How can one antibody surface suit a site where a cluster of aspartates lies beside exposed hydrophobic side chains, with arginines nearby? Charged groups need partners when they lose their water, while nonpolar ones need a close fit. That is the problem posed here by a nucleotidyltransferase from Verrucomicrobiaceae.

Target sequence: MSKRELVALNRMAILALAARHGLEEVRLFGSAARGDEHEASDVDLFVKRKPGSDPWLLYDFGDAVKALLGCPVDVIPDAPLLRPTLRDDILKEAVPV

Starting antibody Fv: VH: EVKLHQSGAELVNPGASVKISCKAPGYTPGISLIEWVKQRPGHGLEWIGEIFRAIGKINYNEKFKDKATFTADTSSNTAYMQLSSLTSDDSAVYYCAKEPVNYWGQGTTVTVSS VL: DIELTQSPSSMYASLGERVTITCKASQDVEGFLNWFQQKPGKSPKTLIYHANILKDGVPSRFSGSGSGQDYSLIISSLEFEDMGIYYCLQQYGAWATFGGGTKLELK

The two are predicted to dock like this:
Amino acid sequence: MSKRELVALNRMAILALAARHGLEEVRLFGSAARGDEHEASDVDLFVKRKPGSDPWLLYDFGDAVKALLGCPVDVIPDAPLLRPTLRDDILKEAVPV
Amino acid sequence: EVKLHQSGAELVNPGASVKISCKAPGYTPGISLIEWVKQRPGHGLEWIGEIFRAIGKINYNEKFKDKATFTADTSSNTAYMQLSSLTSDDSAVYYCAKEPVNYWGQGTTVTVSS
Amino acid sequence: DIELTQSPSSMYASLGERVTITCKASQDVEGFLNWFQQKPGKSPKTLIYHANILKDGVPSRFSGSGSGQDYSLIISSLEFEDMGIYYCLQQYGAWATFGGGTKLELK
């Protein structure tokens, strides 16, 4: 099963976890989104933190999705620290969860 | 607090290479974007570059493009910086930081013998 | 390259004093300007993102302001633990660059 299919199968659970962790606008990017994963590839998620949310919840979300999917997960917040060129590169390939 | 764990201090000969590791702790599941910073004794911070594995992009500060090489190993959750053709100017503390320059490693001291 | 010029390069200040450190960029960085504190022998610590957003866990006496090319870090009432070196970093350009640093010492 591809990582993209695994994410799609678990879509509602991932979105529920995101909501519990103060996150919204969850997008898949990276090799799973492109469909060119080859190995023990991560599932890469791009998320927006709700204003005032506890930033530590981002890491708890990542761990929860890792446990749900049974594979490595990395979560990158759409935050002011993210360089504009990198943000644009993510958005070029990102797909909504 | 989130901390990145870097490999230990290195004492190396001029002209050699060194490879510094930067491991994310187990509760941070990925190592998609790692930045590298140099600090010579008594000097400020210099941004070396970044590796964004998830999108296959590596950006080097022009000053370091022929000095530093970044790699990452997803299976071990570890990023690496190799420094080549070492000279005394490369003697410094090197830091890794996880996306964007927000969580720092403890630093790796590289000393190039004269 | 986008050059960052920090002022002053060093300063002495008293406990309780309001401290202002400036960072001027060679071009508009559109608020992609961060502030860091580094204590002797320690890794840098992020204080401020995107000109004026305080990192969680950083005391509220720290604040940031500015836009375009001109940015400031403000400590409203200096405390002993605020001694160290402060750096700005721009993340707008093709690659990031640090300012030269500002050493803050207790008078």

All structures and binding outcomes here are predicted in silico, not measured. HC and LC mark the binder's heavy and light chains, each numbered sequentially, and residues without a chain label belong to the target. Each round mutates the template, the best design so far.

## Round 1: An amide in CDR-H2

What does HC T28→M/F52→N/LC A94→W do to the starting design? Predicted binding is far weaker, and no reliable pose emerges. In the template, HC F52 lies against F29, I76, L86 and I90, a hydrophobic patch that a small, polar asparagine would cover poorly. That is a plausible cause, though the other mutations may contribute.

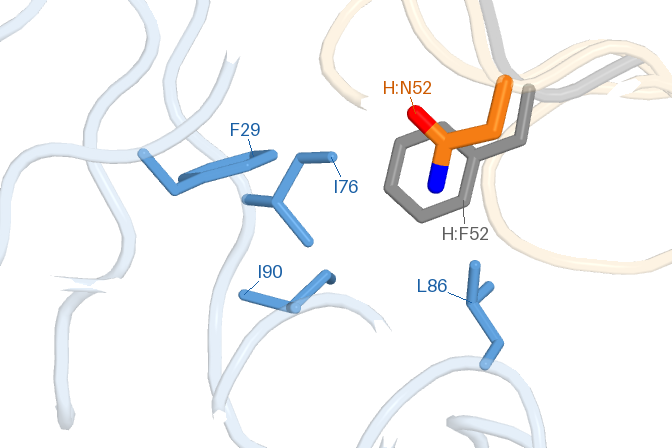
HC F52→N is shown with the old side chain gray, the new one orange, and target F29, I76, L86 and I90 blue. Only one of the repeated predictions is pictured each time, with dashes for its possible hydrogen bonds; the description keeps to bonds found in a majority of the models.

## Round 2: Two tyrosines

How does HC S32→Y/E50→D/F52→Y/LC F32→M fare? It underperforms badly in silico and cannot be placed with confidence. Tyrosine may be too bulky where HC S32, in CDR-H1, hydrogen-bonds to D44 and D74. Shortening HC E50 may also strain its salt bridge with R83, and HC Y52 brings a hydroxyl to a nonpolar patch.

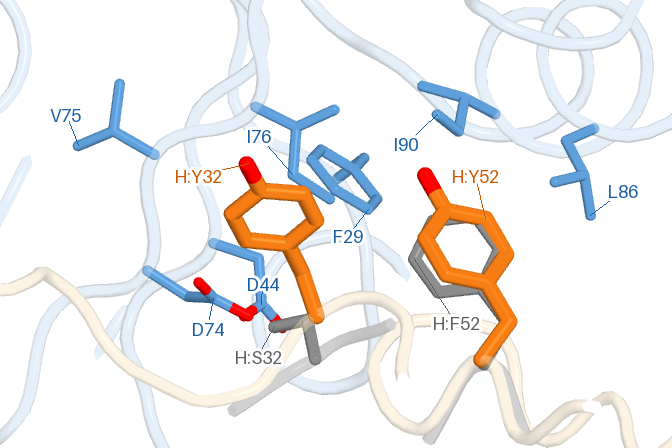
HC F52→Y/S32→Y appears with target F29, D44, D74 and I76.

## Round 3: Along CDR-H1

What follows from HC G26→I/P29→K/G30→A/I31→M? The modelled interaction gets weaker. HC K29 sits near the like charge of K66, and the backbone hydrogen bond between HC G30 and V73 disappears. Repulsion and the loss of glycine's flexibility could both unsettle this loop.

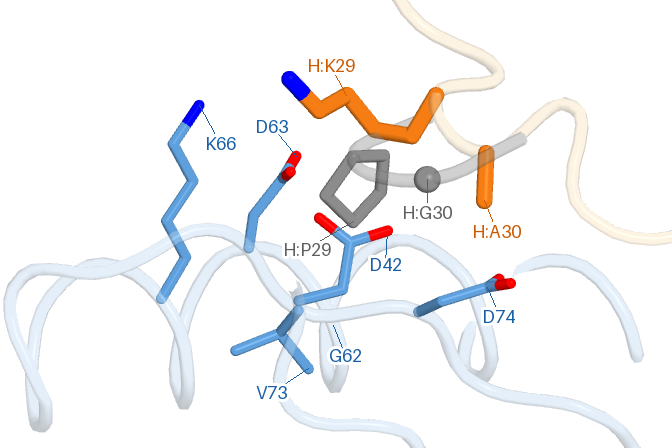
HC P29→K/G30→A is drawn with target K66, V73 and D74.

## Round 4: Hydroxyls and a ring

Where does HC A54→S/P100→F/LC F32→Y take us? To a better predicted binder, which becomes the template. HC S54, in CDR-H2, keeps alanine's contacts and adds a hydrogen bond to D44. In CDR-H3, HC F100 reaches L82 as well as L81, while LC Y32 rests on P84 as phenylalanine did. Together the additions seem to outweigh some lost contact with R83 and L86.

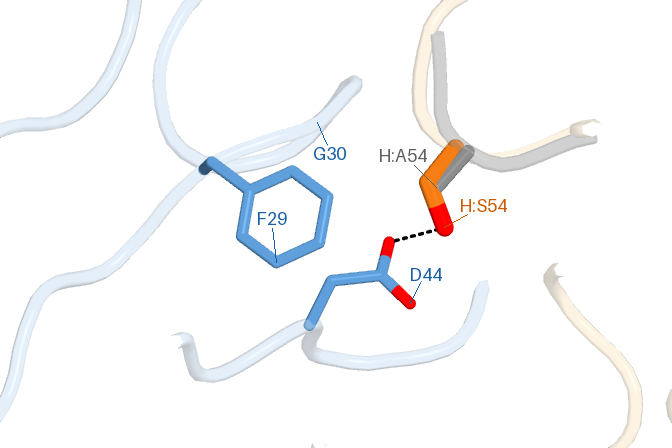
HC A54→S is shown with target F29, G30 and D44.

## Round 5: Reshaping both chains

And HC P29→F/I55→L/LC Q91→N/A96→L? Predicted binding is stronger, and all four mutations pass into the template. HC L55 adds I90 to isoleucine's contacts with target F29 and D89, while HC F29 lies on Y59 as proline did. In CDR-L3, LC N91 leaves R83 to hydrogen-bond with the backbone of P80 and L81, and LC L96 takes up packing against R83. A closer fit probably helps, but no single mutation can claim the gain.

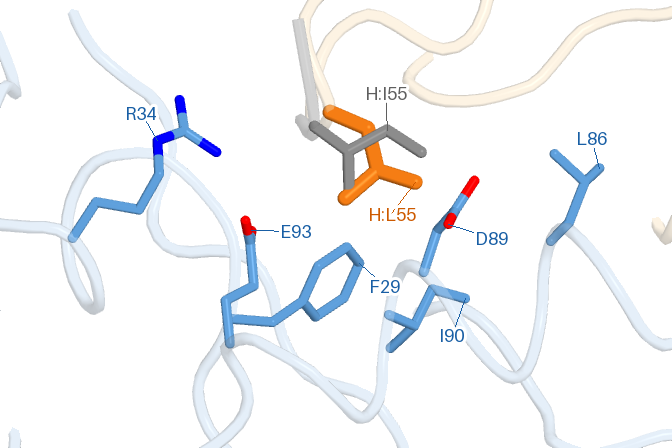
HC I55→L appears with target F29, D89 and I90.

## Round 6: Four loops at once

What should we expect of HC Y27→L/L55→Y/E99→N/LC N91→Q? It is a far poorer predicted binder, with no dependable pose. In the template, HC E99 of CDR-H3 pairs with R49 and hydrogen-bonds to Y59, and neutral asparagine cannot keep that salt bridge. The other mutations alter residues touching Y59, the hydrophobic patch and L81, so the cause stays open.

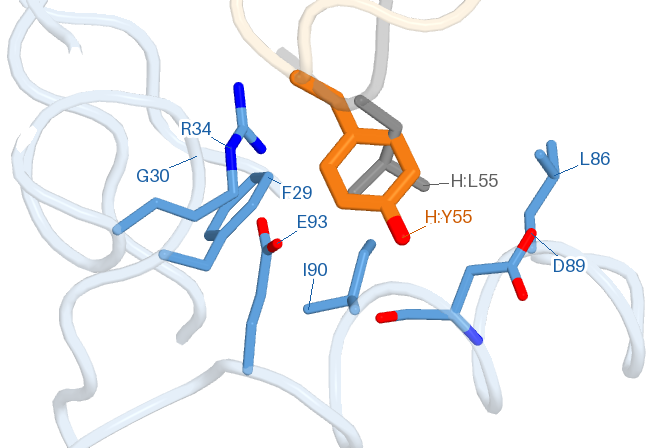
HC L55→Y is drawn with target F29, D89 and I90.

## Round 7: A glycine and two ring swaps

Does HC L33→G/F100→Y/LC Y32→H shift the balance? Predicted binding is about the same, so the template stays. HC L33, in CDR-H1, only grazes the target and apparently has little to lose. HC Y100 trades packing on I76 and A79 for a hydrogen bond to the P77 backbone, keeping L81 and L82. LC H32 still covers P84.

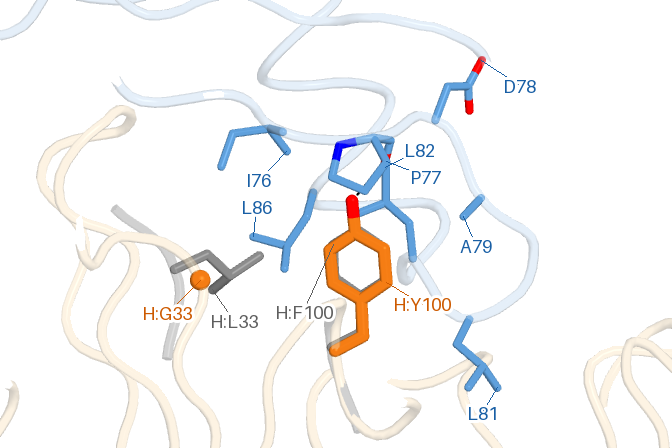
HC F100→Y/L33→G is shown with target I76, P77, L81 and L82.

## Round 8: Serines in CDR-H1

What comes of HC T28→S/I31→S/N102→L/LC W95→E? The modelled interaction gets much weaker. HC T28 hydrogen-bonds to D63, whereas its replacement meets G62 and V73, and HC E99 loses Y59 and P77. This suggests that the binder shifts on the target. HC L102 still touches L81, and LC E95 loses tryptophan's faint contact with R83.

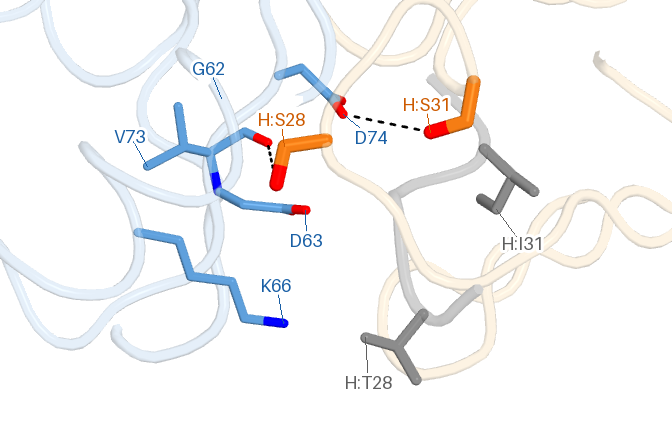
HC T28→S/I31→S appears with target G62, D63, V73 and D74, the old binder overlaid on the new pose.

## Round 9: Two tryptophans

How does HC Y27→K/S32→W/F100→W/Y103→L compare? It underperforms in silico. HC K27 exchanges packing on Y59 for a salt bridge with D60, HC L103 reaches P55 and W56, and HC W100 keeps most of phenylalanine's contacts. HC W32, however, loses serine's hydrogen bonds to D74, which may cost more than the new contacts return.

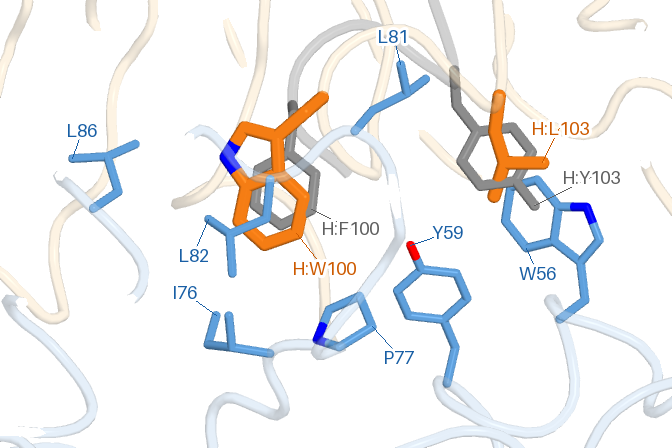
HC F100→W/Y103→L is drawn with target W56, I76, L81 and L82.

## Round 10: Arginine in CDR-H2

What happens with HC S54→R/F100→M/LC A94→V? Predicted binding is much weaker, even though HC R54 forms salt bridges with D42, D44 and D74. Serine's contacts with target F29 and R34 vanish, as does the backbone bond from HC S32 to D74. HC M100 touches R83 but gives up I76, A79 and L82. Charge pairing apparently cannot make up for the lost fit.

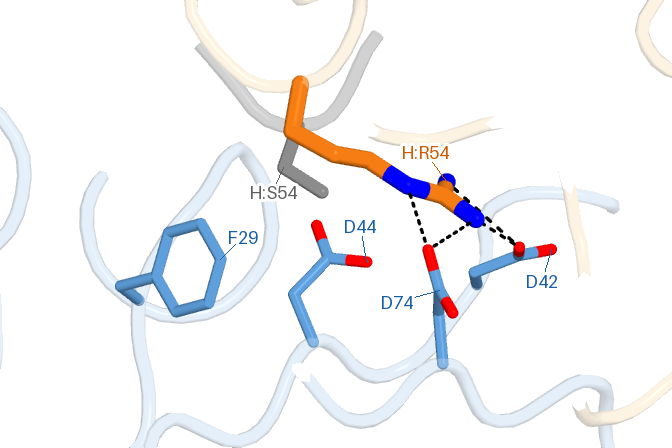
HC S54→R is shown with target F29, D42, D44 and D74.

## Round 11: Neighbours in CDR-H2

What about HC R53→K/S54→Y/F100→Y? This is a poorer predicted binder. HC K53 drops arginine's salt bridge with D42. HC Y54 leaves D44 and R34 for the hydrophobic patch, where HC F52 and HC L55 lose contacts, perhaps through crowding. Since HC Y100 also appears in the neutral round 7, suspicion falls on the CDR-H2 pair.

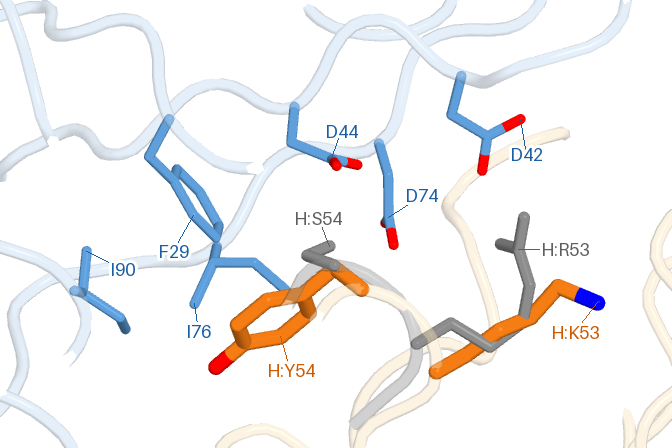
HC S54→Y/R53→K appears with target F29, D42, D44 and I90.

## Round 12: CDR-H1 and CDR-L3

Which way does HC G30→I/S32→N/LC A94→R go? The modelled interaction weakens. HC N32 touches D74 and I76 without reproducing serine's hydrogen bonds, so polarity alone seems insufficient there. LC R94 loses the backbone bond to R83, and HC I30 finds no lasting partner.

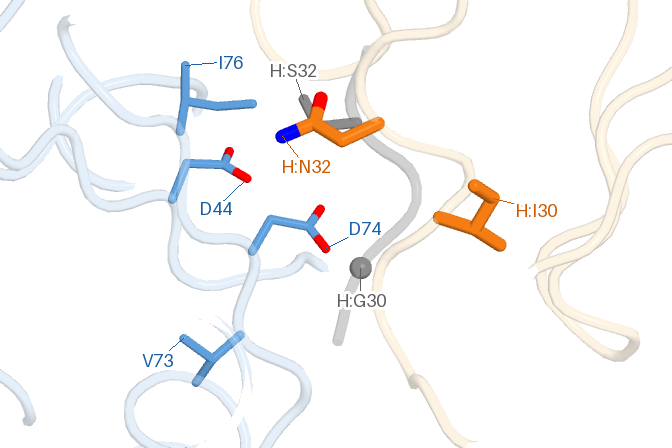
HC S32→N/G30→I is drawn with target V73, D74 and I76.

## Round 13: Rings, an amide and a proline

What is the effect of HC L33→F/L55→Q/V101→F/LC A94→P? The design underperforms by a wide margin in silico. HC Q55 bonds to E93 but leaves D89 and I90, and while HC F33 gains L86, HC F101 keeps little of valine's contact with L81. LC P94 loses the backbone bond to R83. Backbone bonds to D74 and R34 go too, suggesting a widespread disturbance.

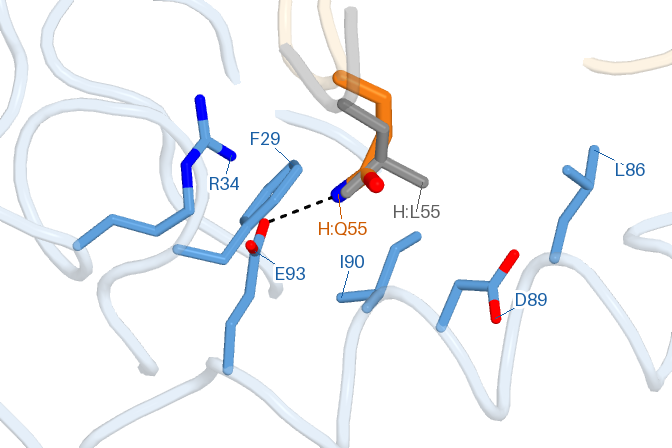
HC L55→Q is shown with target F29, D89, I90 and E93.

## Round 14: Moving a positive charge

How does HC K98→Q/N102→G/LC N34→R turn out? Predicted binding is far weaker. HC N102 in CDR-H3 and LC N34 in CDR-L1 both press against L81, which their replacements merely brush. Glycine has no side chain to offer, and a long, charged arginine probably makes a poor neighbour for this leucine.

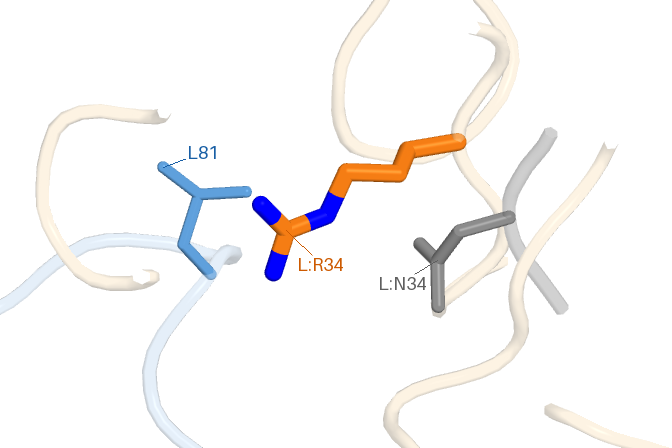
LC N34→R appears with target L81.

## Round 15: Two glutamates

What does HC E50→H/E99→G/N102→Q give us? A much poorer predicted binder. The salt bridges from HC E50 to R83 and from HC E99 to R49 are gone, while HC Q102 stays on L81. HC E35 picks up R83, but that seems too little compensation, especially as light-chain contacts with P80 and L81 are lost.

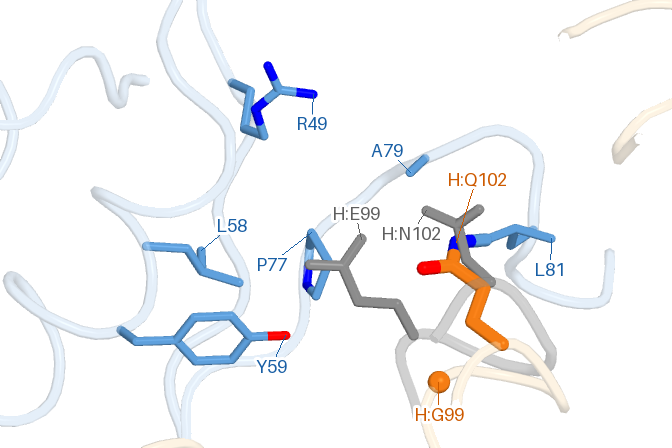
HC E99→G/N102→Q is drawn with target R49, Y59, P77 and L81.

## Round 16: Two lysines

Where does HC T28→K/S54→K/Y103→F/LC Y49→M land? The modelled interaction gets far weaker. HC K54 pairs with D42 and D44, but HC R53 loses D42, as though the neighbours compete. HC K28 fails to replace threonine's hydrogen bond to D63, and the framework residue LC M49 keeps L81 but loses P80.

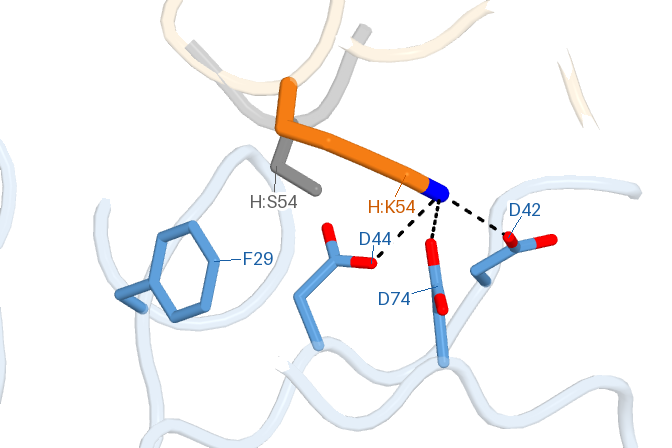
HC S54→K is shown with target F29, D42, D44 and D74.

## Round 17: CDR-H1 and CDR-H2

What do we get from HC T28→W/I31→H/L33→K/S54→I? It underperforms heavily in silico, leaving no trustworthy pose to explain why. The mutations remove hydroxyls at positions that bond to D63 and D44, and put a charge where the template skirts I76 and L86. Any of these could matter.

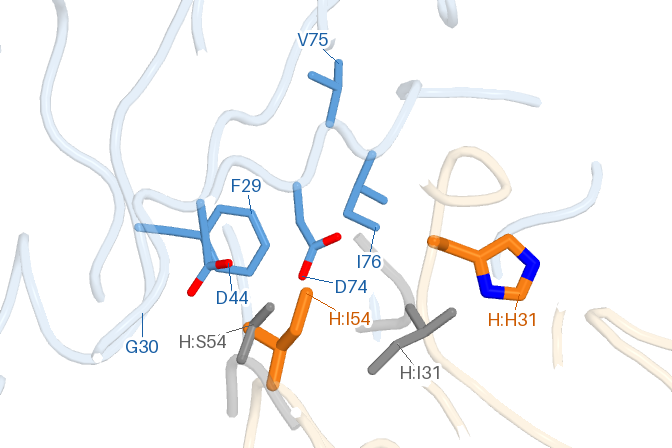
HC S54→I/I31→H appears with target F29, D44 and D74.

## What this target wants

The best design overall is the template from round 5, a far better predicted binder than the start, with a confidently modelled interface. It carries HC P29→F/A54→S/I55→L/P100→F/LC F32→Y/Q91→N/A96→L.

Final sequence: VH: EVKLHQSGAELVNPGASVKISCKAPGYTFGISLIEWVKQRPGHGLEWIGEIFRSLGKINYNEKFKDKATFTADTSSNTAYMQLSSLTSDDSAVYYCAKEFVNYWGQGTTVTVSS VL: DIELTQSPSSMYASLGERVTITCKASQDVEGYLNWFQQKPGKSPKTLIYHANILKDGVPSRFSGSGSGQDYSLIISSLEFEDMGIYYCLQNYGAWLTFGGGTKLELK

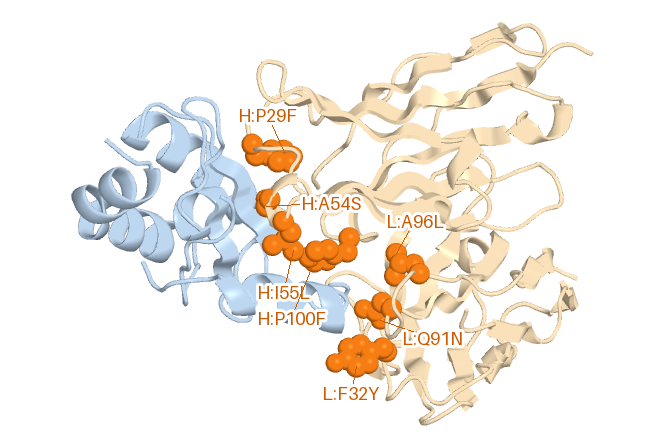
The whole final complex shows the target in pale blue and the binder in pale orange, with side chains that differ from the start as orange spheres.

Because mutations come in groups, preferences at single positions remain inferences. The predictions favor nonpolar cover in two places: HC F52 and HC L55 on the patch around target F29 and I90, and an aromatic ring at HC position 100 over L81 and L82. HC V101, HC N102, LC N34 and LC Y49 surround L81, while the short amide of LC N91 bonds to its backbone. HC Y27 and HC F29 lay rings against Y59.

For the charged groups, the predictions favor small hydroxyl residues, with HC T28 at D63, HC S32 at D74 and HC S54 at D44. They also favor keeping the salt bridges from HC E50 to R83, HC E99 to R49 and HC R53 to D42, along with the backbone bond from LC A94 to R83.

They disfavor designs that strip those glutamates, loosen the packing around L81, or enlarge HC S32 or HC S54, even when a long basic side chain gains salt bridges with the aspartates.